# Edits to a minibinder against an Exidia glandulosa protein

The target was the mixed lineage kinase domain-containing protein from Exidia glandulosa HHB12029.

Target sequence: MSLSLGLAIASSAGDIAGQELTRSLTGIAEIILSAAEDIHIHKPAATALAHRVKETINVIVDAQTESGHTIISPEWKAALDDFKSVLIDIHHALDEIRQQSYLAQIIHRTRIATGIEDLSQRLKDAFAVLKVTFEV

Starting binder sequence: ESRISRIFRLILKTLRQLRAVYRALSRVRAALDAKKISLFAAGAGFDDDAVDRYENRIRALRRRKRRYRRLLRKLIRLLRRAQRRAAA

The two are predicted to dock like this:
């Protein structure tokens, strides 16, 4: 394979990975929002968290698009992995809440509220770390 | 190893410690809820040694969370300072 073709293949692989990341982040943001909208107790806090997820993902996607996918340092990958794990935890927590009956949500309302607050803090921290990796 | 790289490693370590604290909080809060439900079903009050132990554990975990979050913010500031000095 020629050097020119090898460079083209590597560039295409980077574009495909970036498109896949954008699709996966956008997809999880919509899933999180859908879960939050089905919650009865503390719905404003749950939907606020979901909207913050969407906002942070939009910033990440915009930064990746603007840079042409040149943000692939080991630091960025590590921060992104942590950010993804937080999104997975947010979805899991909201999904668990929405599967409870209205009465169960009232019974557990304090645990639900502190859980949502903790998830919001985790999102803020994960995004702050990620931002440092692409603002340089 | 550069100063920037060292600071970033400490950030990742702090994030891992925070994740462990959040997992512990989730488990202990669930256990406290379960204990309160059990006491309610038995017609008992919540002035129980186990409830006190769970609540004390939650308070300790929240203190640890606050300490790690403060450290994280300090490390982020140090990283930004190191980045600015390298760019100058």
């Amino acid at each position: 394979m020629s050097l020119s073709l090898g460079l083209a293949i590597a560039s295409s692989a980077g574009d495909i990975a970036g498109q896949e990341l954008t699709r996966s982040l956008t997809g999880i943001a919509e899933i999180i929002l859908s879960a939050a909208e089905d919650i009865h107790i503390h719905k404003p806090a749950a939907t606020a968290l979901a909207h913050r997820v969407k906002e942070t993902i939009n910033v990440i996607v915009d930064a990746q698009t603007e840079s042409g996918h040149t943000i692939i340092s080991p630091e960025w990958k590590a921060a992104l992995d942590d950010f993804k794990s937080v999104l997975i935890d947010i979805h899991h927590a909201l999904d668990e809440i929405r599967q409870q009956s209205y009465l169960a949500q009232i019974i557990h309302r304090t645990r639900i509220a502190t859980g949502i607050e903790d998830l919001s803090q985790r999102l803020k921290d994960a995004f702050a770390v990620l931002k440092v990796t692409f603002e340089v | 190893e550069s100063r920037i790289s060292r600071i970033f490693r400490l950030i990742l370590k702090t994030l891992r410690q925070l994740r462990a604290v959040y997992r512990a909080l989730s488990r202990v809060r669930a256990a406290l809820d379960a204990k309160k439900i059990s006491l309610f079903a038995a017609g008992a009050g919540f002035d129980d040694d186990a409830v006190d132990r769970y609540e004390n554990r939650i308070r300790a975990l929240r203190r640890r969370k606050r300490r790690y979050r403060r450290l994280l913010r300090k490390l982020i500031r140090l990283l930004r300072r190191a980045q600015r000095r390298a760019a100058a």

All structures and changes in binding described here were predicted by computation, and none was checked by experiment.

## L79Q

Leu79, on the binder's second helix, rested against the target's Val132 and was changed to glutamine. The upshot was that this variant was predicted to bind about as well as the starting design, which stayed the running best.

Gln79 still touched Val132, and binder Arg23 gained a salt bridge to target Asp89. Glutamine's methylene groups may have been enough to stand in for leucine.

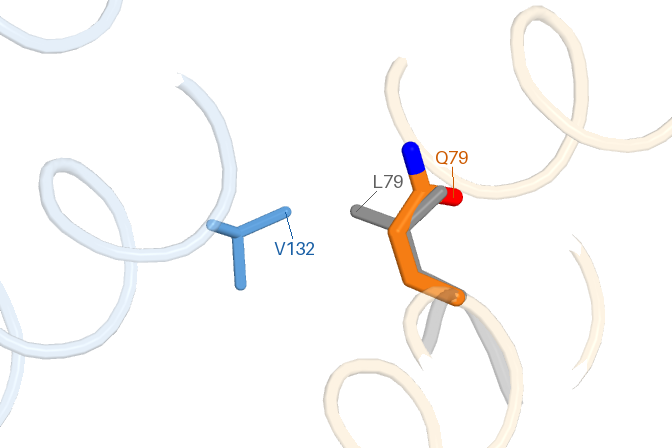
L79Q beside target Val132, with the old side chain in gray, the new one in orange and the target in blue. In every panel, a dashed line is a polar contact in that particular model; only those that persist from model to model count as bonds in the text.

## I11Q

Binder Ile11, on the first helix, lay against target Val129. With glutamine in its place, predicted binding was severely compromised, and the edit was dropped.

The variant could not be placed reliably on the target. A polar amide probably made a poor partner for valine, which offers no side-chain hydrogen bonds to replace those lost with water.

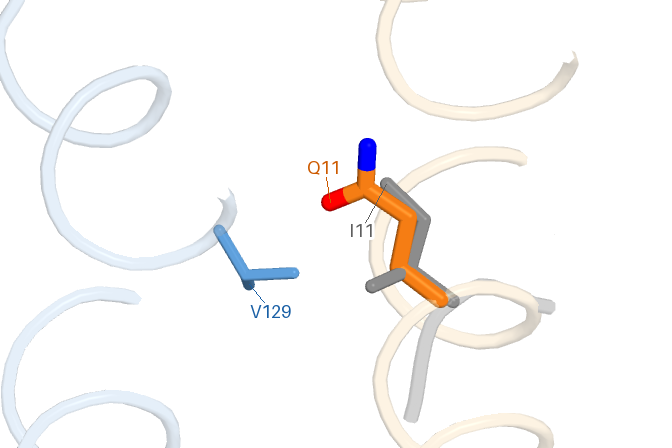
The I11Q edit with target Val129.

## L12A

This trial shortened binder Leu12, a first-helix residue in contact with target Ala78, to alanine. Predicted affinity stood far below that of the running best, so leucine stayed.

No dependable bound arrangement emerged. Because Ala78 is itself small, the binder probably had to supply a long side chain to close the gap.

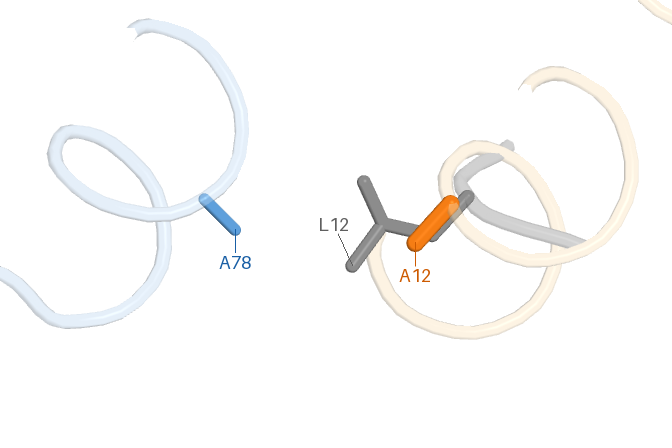
The L12A edit with target Ala78.

## A30I

Ala30, farther along the binder's first helix, only grazed target Arg111 and was replaced by isoleucine. The edit left the binder's modelled hold on the target tighter, and the variant became the running best.

Ile30 made fuller contact with Arg111. Arginine has a nonpolar stem beneath its charged tip, and the larger side chain likely covered a part that alanine could hardly reach.

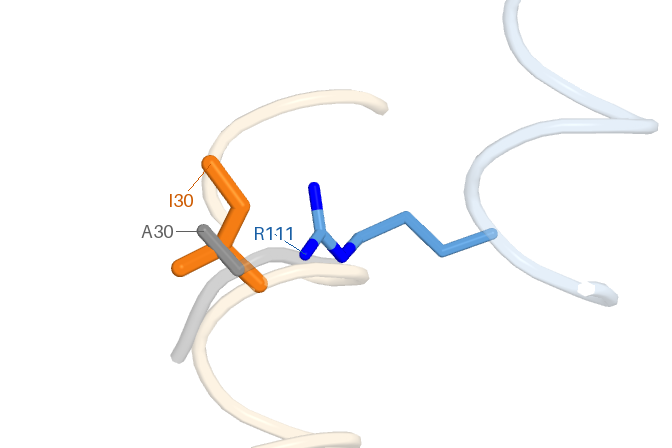
The A30I edit with target Arg111.

## F8Y

Binder Phe8, near the start of the first helix, touched target Glu75, Val129 and Thr133. Changing it to tyrosine added a single hydroxyl. The computed verdict on binding was much worse, and the edit was discarded.

The variant had no trustworthy placement on the target. The hydroxyl may have been crowded, or buried without a hydrogen-bond partner.

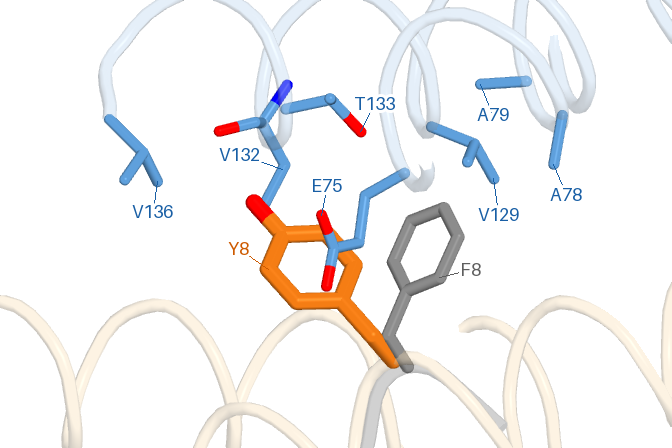
The F8Y edit among target residues including Glu75, Val129 and Thr133.

## L15K

Lysine replaced binder Leu15, a first-helix residue that sat against target Val129. The prediction was a severe impairment of binding, and the running best was unchanged.

The new contacts were unknown because the complex could not be modelled with confidence. Although target Asp82 was nearby, the cost of burying a charge beside valine may have outweighed any attraction to it.

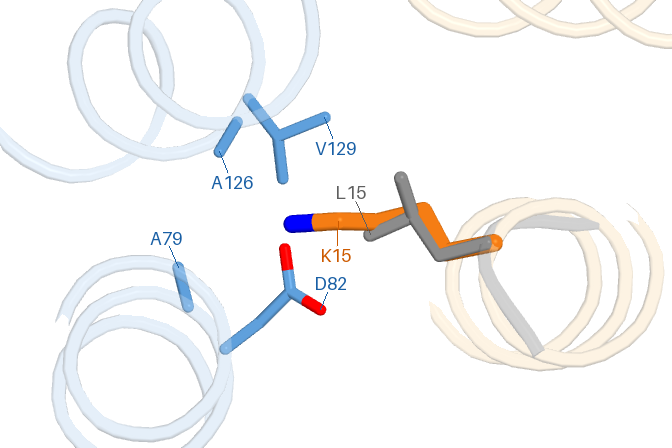
The L15K variant laid onto the earlier design's pose, with target Ala79, Asp82, Ala126 and Val129.

## R19L

Binder Arg19, on the first helix, hydrogen-bonded to target Ser85 but lay close to another positive charge, target Arg122. It was changed to leucine. As it turned out, the variant was predicted to bind about as well as the running best, and it was not kept.

Leu19 touched target Val86 and Arg122, and binder Leu15 gained contacts with target Asp82, Asp125 and Ala126. On the binder's second helix, Leu72 lost target Asp125, while Arg80 and Gln83 lost target Val132. Gains on one helix may have offset losses on the other.

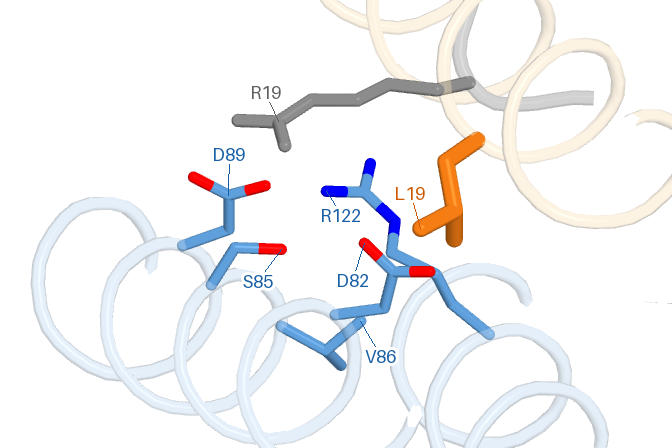
The R19L edit with target residues including Ser85, Val86 and Arg122.

## L15I

Binder Leu15, next to target Val129, was swapped for its isomer isoleucine. With this change, binding was expected to be badly compromised, and leucine was retained.

Ile15 kept the Val129 contact and added target Asp82, so the contacts did not explain the drop. Isoleucine branches right beside the backbone, which may have put bulk where the site had little room.

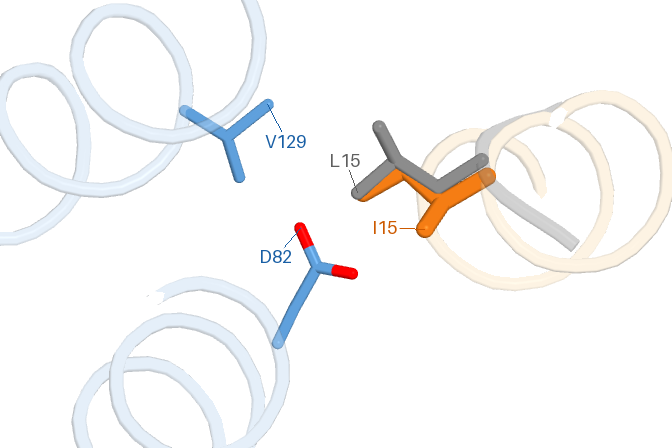
The L15I edit with target Asp82 and Val129.

## L15Y

Tyrosine brought an aromatic ring to the spot where binder Leu15 met target Val129. Computed affinity fell below that of the running best, and the edit was set aside.

Tyr15 hydrogen-bonded to target Asp82 and touched Asp125, Ala126 and Val129. Binder Phe8 shifted from target Val129 to Val132 and Val136, and binder Leu18 gained target Asp125. However, binder Ile11 and Leu12 lost their contacts with target Val129 and Ala78, respectively. The ring seemed to win its contacts by displacing its neighbors.

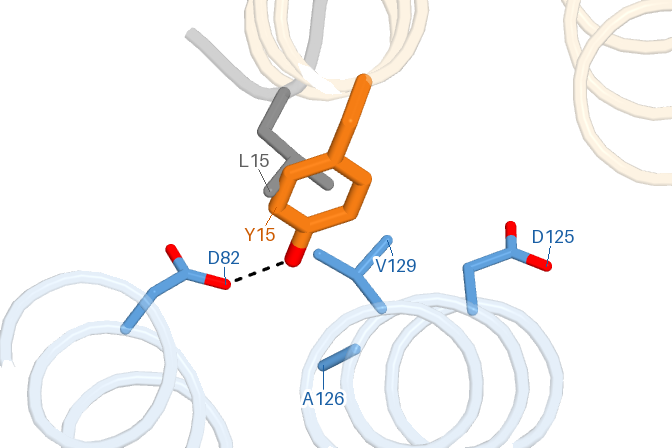
The L15Y edit with target Asp82, Asp125, Ala126 and Val129.

## R19S

Binder Arg19, bonded to target Ser85 and close to target Arg122, was cut back to serine. This left the predicted hold looser than that of the running best, so arginine stayed.

Ser19 only brushed target Asp82 and Arg122. Binder Leu15 gained contact with Asp82, and binder Arg23 paired with target Asp89 while nearing the like-charged Arg122. Since leucine had been tolerated here, lost reach was a likelier cause than lost charge.

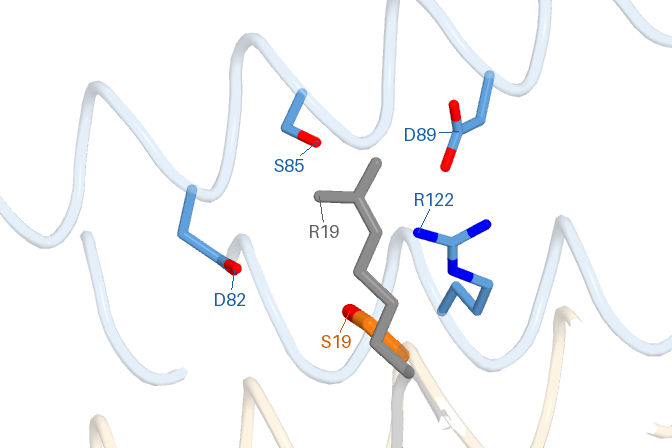
The R19S edit with target Asp82, Ser85, Asp89 and Arg122.

## L12R

Arginine took the place of binder Leu12 opposite target Ala78. The verdict on predicted binding was steady, and the edit was not carried forward.

Arg12 preserved the Ala78 contact and formed a salt bridge with target Asp82, while binder Phe8 traded target Val129 for Ala78 and Ala79. Arginine's long stem probably supplied the packing that alanine could not, though the new charge pair brought no net benefit.

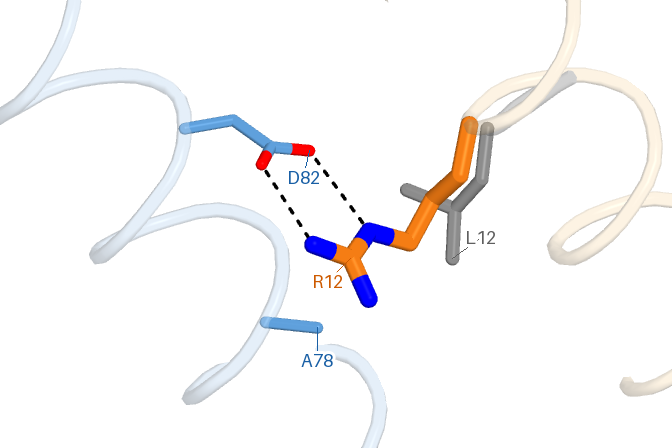
The L12R edit with target Ala78 and Asp82.

## L15M

This trial put methionine where binder Leu15 contacted target Val129. The prediction was an improvement in binding, and L15M joined A30I in the running best.

Met15 lay against both target Asp82 and Val129, while binder Tyr22 lost a hydrogen bond to target Gln121. Isoleucine had touched the same residues, so shape probably made the difference. Being unbranched, flexible and uncharged, methionine may have fitted where isoleucine, tyrosine and lysine did not.

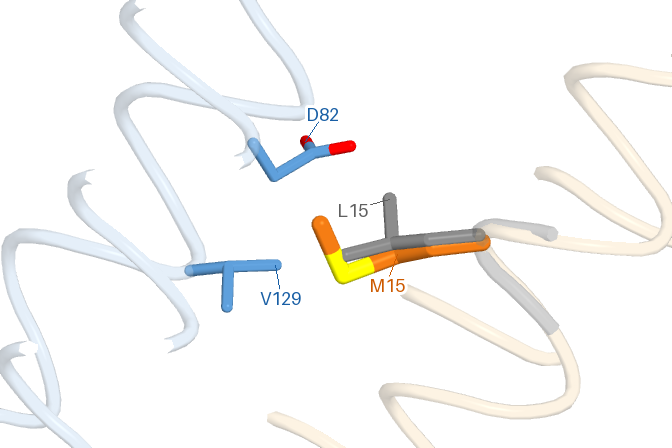
The L15M edit with target Asp82 and Val129.

## F8L

Binder Phe8, whose ring met target Glu75, Val129 and Thr133, was reduced to leucine. In short, this variant was predicted to bind less well than the running best and was dropped.

Leu8 kept Glu75 and Thr133 but no longer reached Val129. Among other shifts, binder Leu12 picked up target Glu75, and binder Arg23 paired with target Asp89. Together with the tyrosine result, this suggested a site suited to a plain aromatic ring.

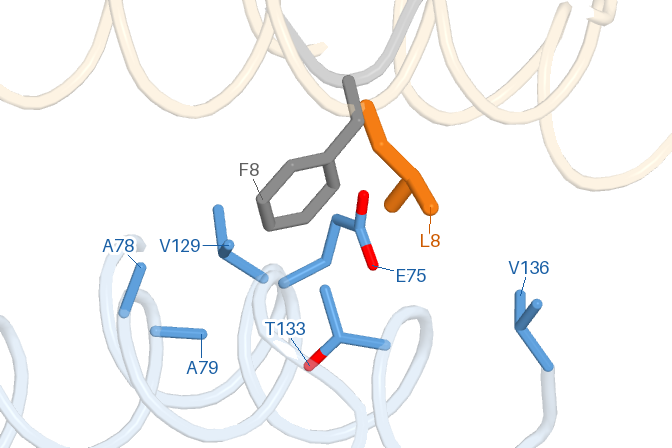
The L8 side chain of F8L with target residues including Glu75, Val129 and Thr133.

## L25R

Binder Leu25, on the first helix, made only glancing contact with target Asp118. With arginine there, modelled binding was severely compromised, and the running best stood.

No reliable complex was obtained. Leucine may have mattered mainly for holding the binder's own helices together, a job poorly suited to a charged residue.

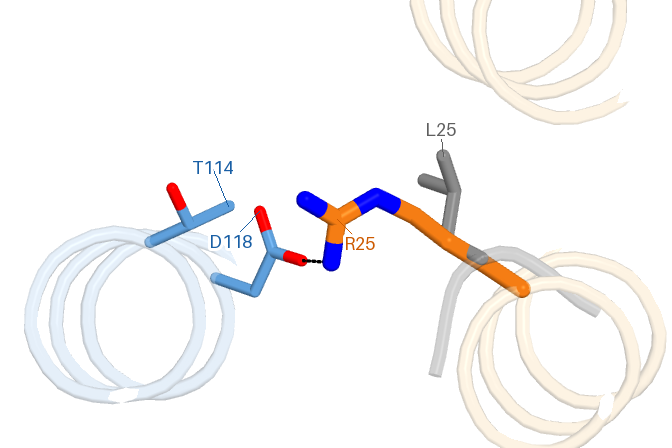
The L25R edit with target Thr114 and Asp118.

## L79Y

Binder Leu79, the second-helix residue on target Val132, was changed to tyrosine. Predicted affinity rose above that of the running best, and the edit was carried forward with L15M and A30I.

Tyr79 had the same partner, so no new contact explained the gain. Its broad ring may have covered Val132 more fully than leucine or glutamine did.

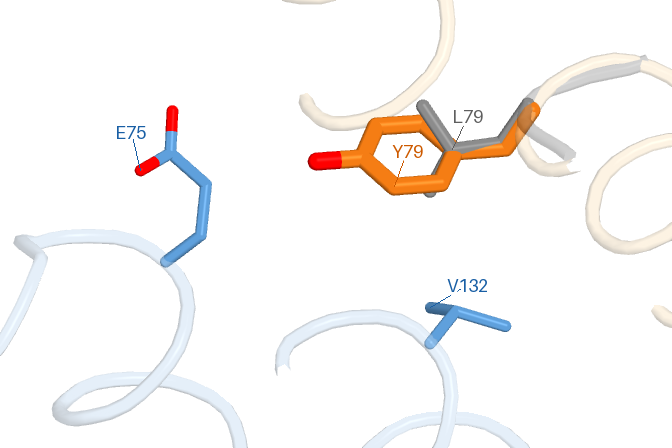
The L79Y edit with target Glu75 and Val132.

## L25R with L79Y in place

Binder Leu25, still scarcely in contact with target Asp118, was changed to arginine in the updated design. The edit left the computed hold far looser than that of the running best and was discarded.

This time Arg25 formed a salt bridge with Asp118, but binder Arg29 lost its own bridge to that residue. Binder Asp33 also lost its hydrogen bond to target His108 and its packing against target Arg111. The new arginine appeared to disrupt an existing polar network, perhaps while also unsettling the binder's fold.

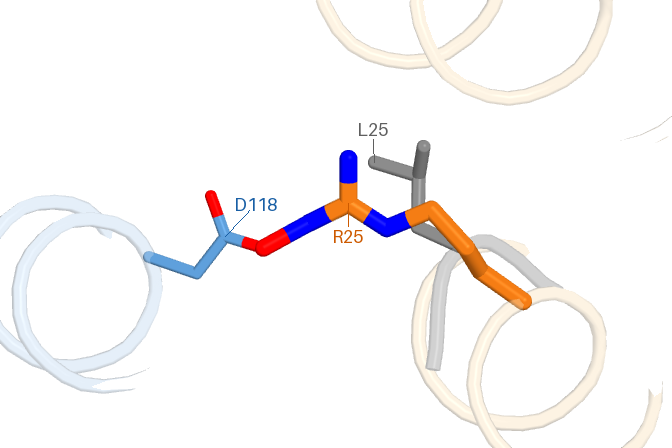
The L25R edit with target Asp118.

## L18N

Asparagine replaced binder Leu18, a first-helix residue that lightly touched target Asp125. The verdict was that predicted binding worsened, and leucine was kept.

Asn18 had no lasting contact with the target, although binder Tyr22 regained its bond to target Gln121, and binder Arg23 paired with target Asp89 while approaching target Arg122. Asparagine is polar and a poor helix former, so the loss may have arisen within the binder.

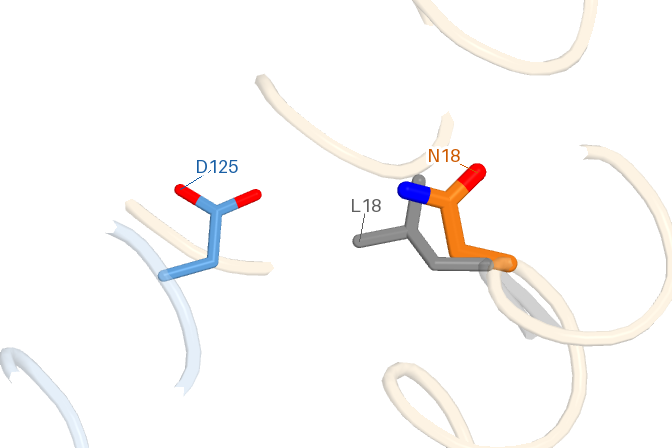
The L18N edit with target Asp125.

## R73Y

Binder Arg73, on the second helix, had no consistent target partner and was changed to tyrosine. The predicted effect on binding was a wash, and the running best did not change.

Tyr73 hydrogen-bonded to target Asp125 and lay against it and Ala128. Binder Met15 also reached target Ala126, and binder Tyr22 bonded to target Gln121. The contacts did not reveal why these additions brought no benefit.

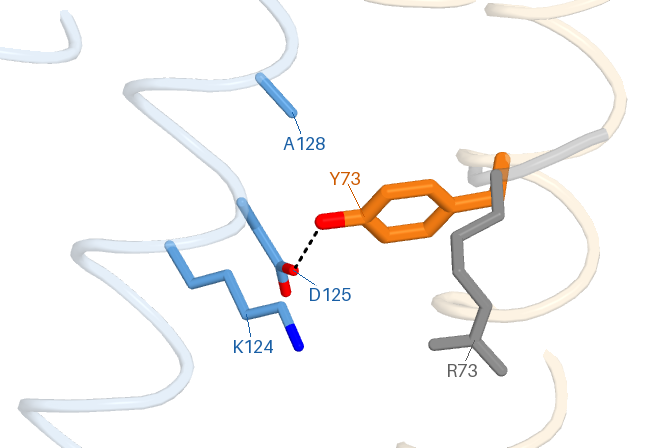
The R73Y edit with target Lys124, Asp125 and Ala128.

## R19A

Binder Arg19, which by now formed a salt bridge with target Asp82, was trimmed to alanine. The result was a variant predicted to bind worse than the running best, and it was not adopted.

Ala19 made no sustained target contact, and binder Met15 moved from target Asp82 to Asp125 and Ala126. Like serine, alanine was probably too short to span the gap.

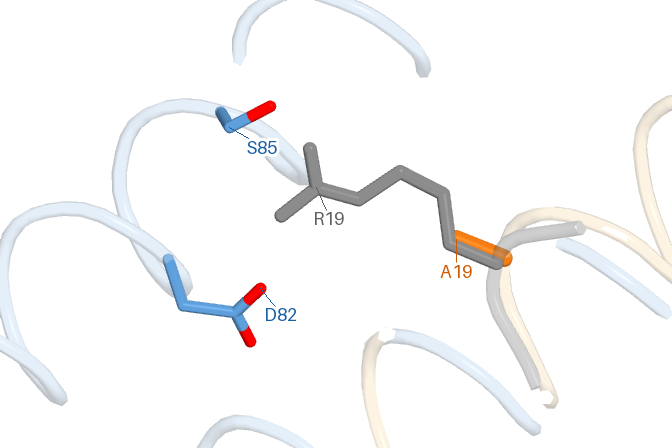
The R19A edit with target Asp82 and Ser85.

## L15M/A30I/L79Y

The best design overall carried L15M/A30I/L79Y. It was predicted to bind far better than the starting design, and its interface was modelled with confidence.

Final binder sequence: ESRISRIFRLILKTMRQLRAVYRALSRVRIALDAKKISLFAAGAGFDDDAVDRYENRIRALRRRKRRYRRLLRKLIRLYRRAQRRAAA

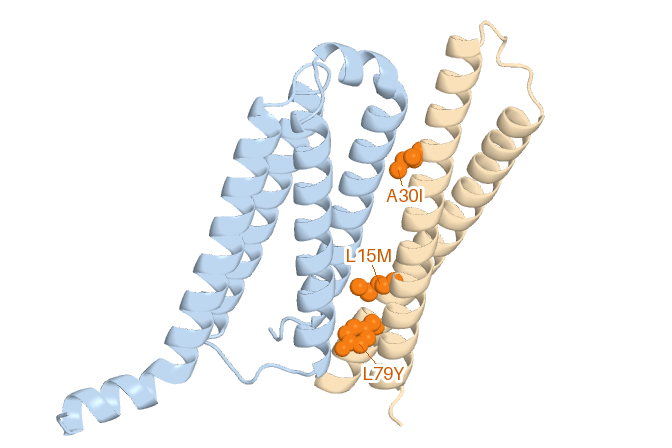
The whole final complex, with the target in pale blue, the binder in pale orange and the side chains changed by L15M/A30I/L79Y as orange spheres.

## What the predictions favored

The predictions favored closely fitted, largely nonpolar side chains around target Val129 and Ala78. On the binder, that meant phenylalanine at 8, isoleucine at 11, a long side chain at 12 and flexible methionine at 15. Position 19 needed enough length to reach the target, from either arginine or leucine. Toward the ends of the interface, extra bulk helped, with Ile30 against target Arg111 and Tyr79 against target Val132.

The best design also retained salt bridges from binder Arg29 and Lys65 to target Asp118, binder Arg69 to target Asp125, and binder Asp33 to target Arg111, though none of these residues was edited directly.

The predictions argued against shrinking binder positions 8, 12 or 19, adding a hydroxyl at 8 or an amide at 11, and putting lysine, isoleucine or tyrosine at 15. They also favored keeping binder Leu18 and Leu25, despite how little those residues touched the target. New hydrogen bonds or salt bridges were no guarantee of better predicted binding, and each edit carried forward placed a largely nonpolar side chain where the binder already met the target.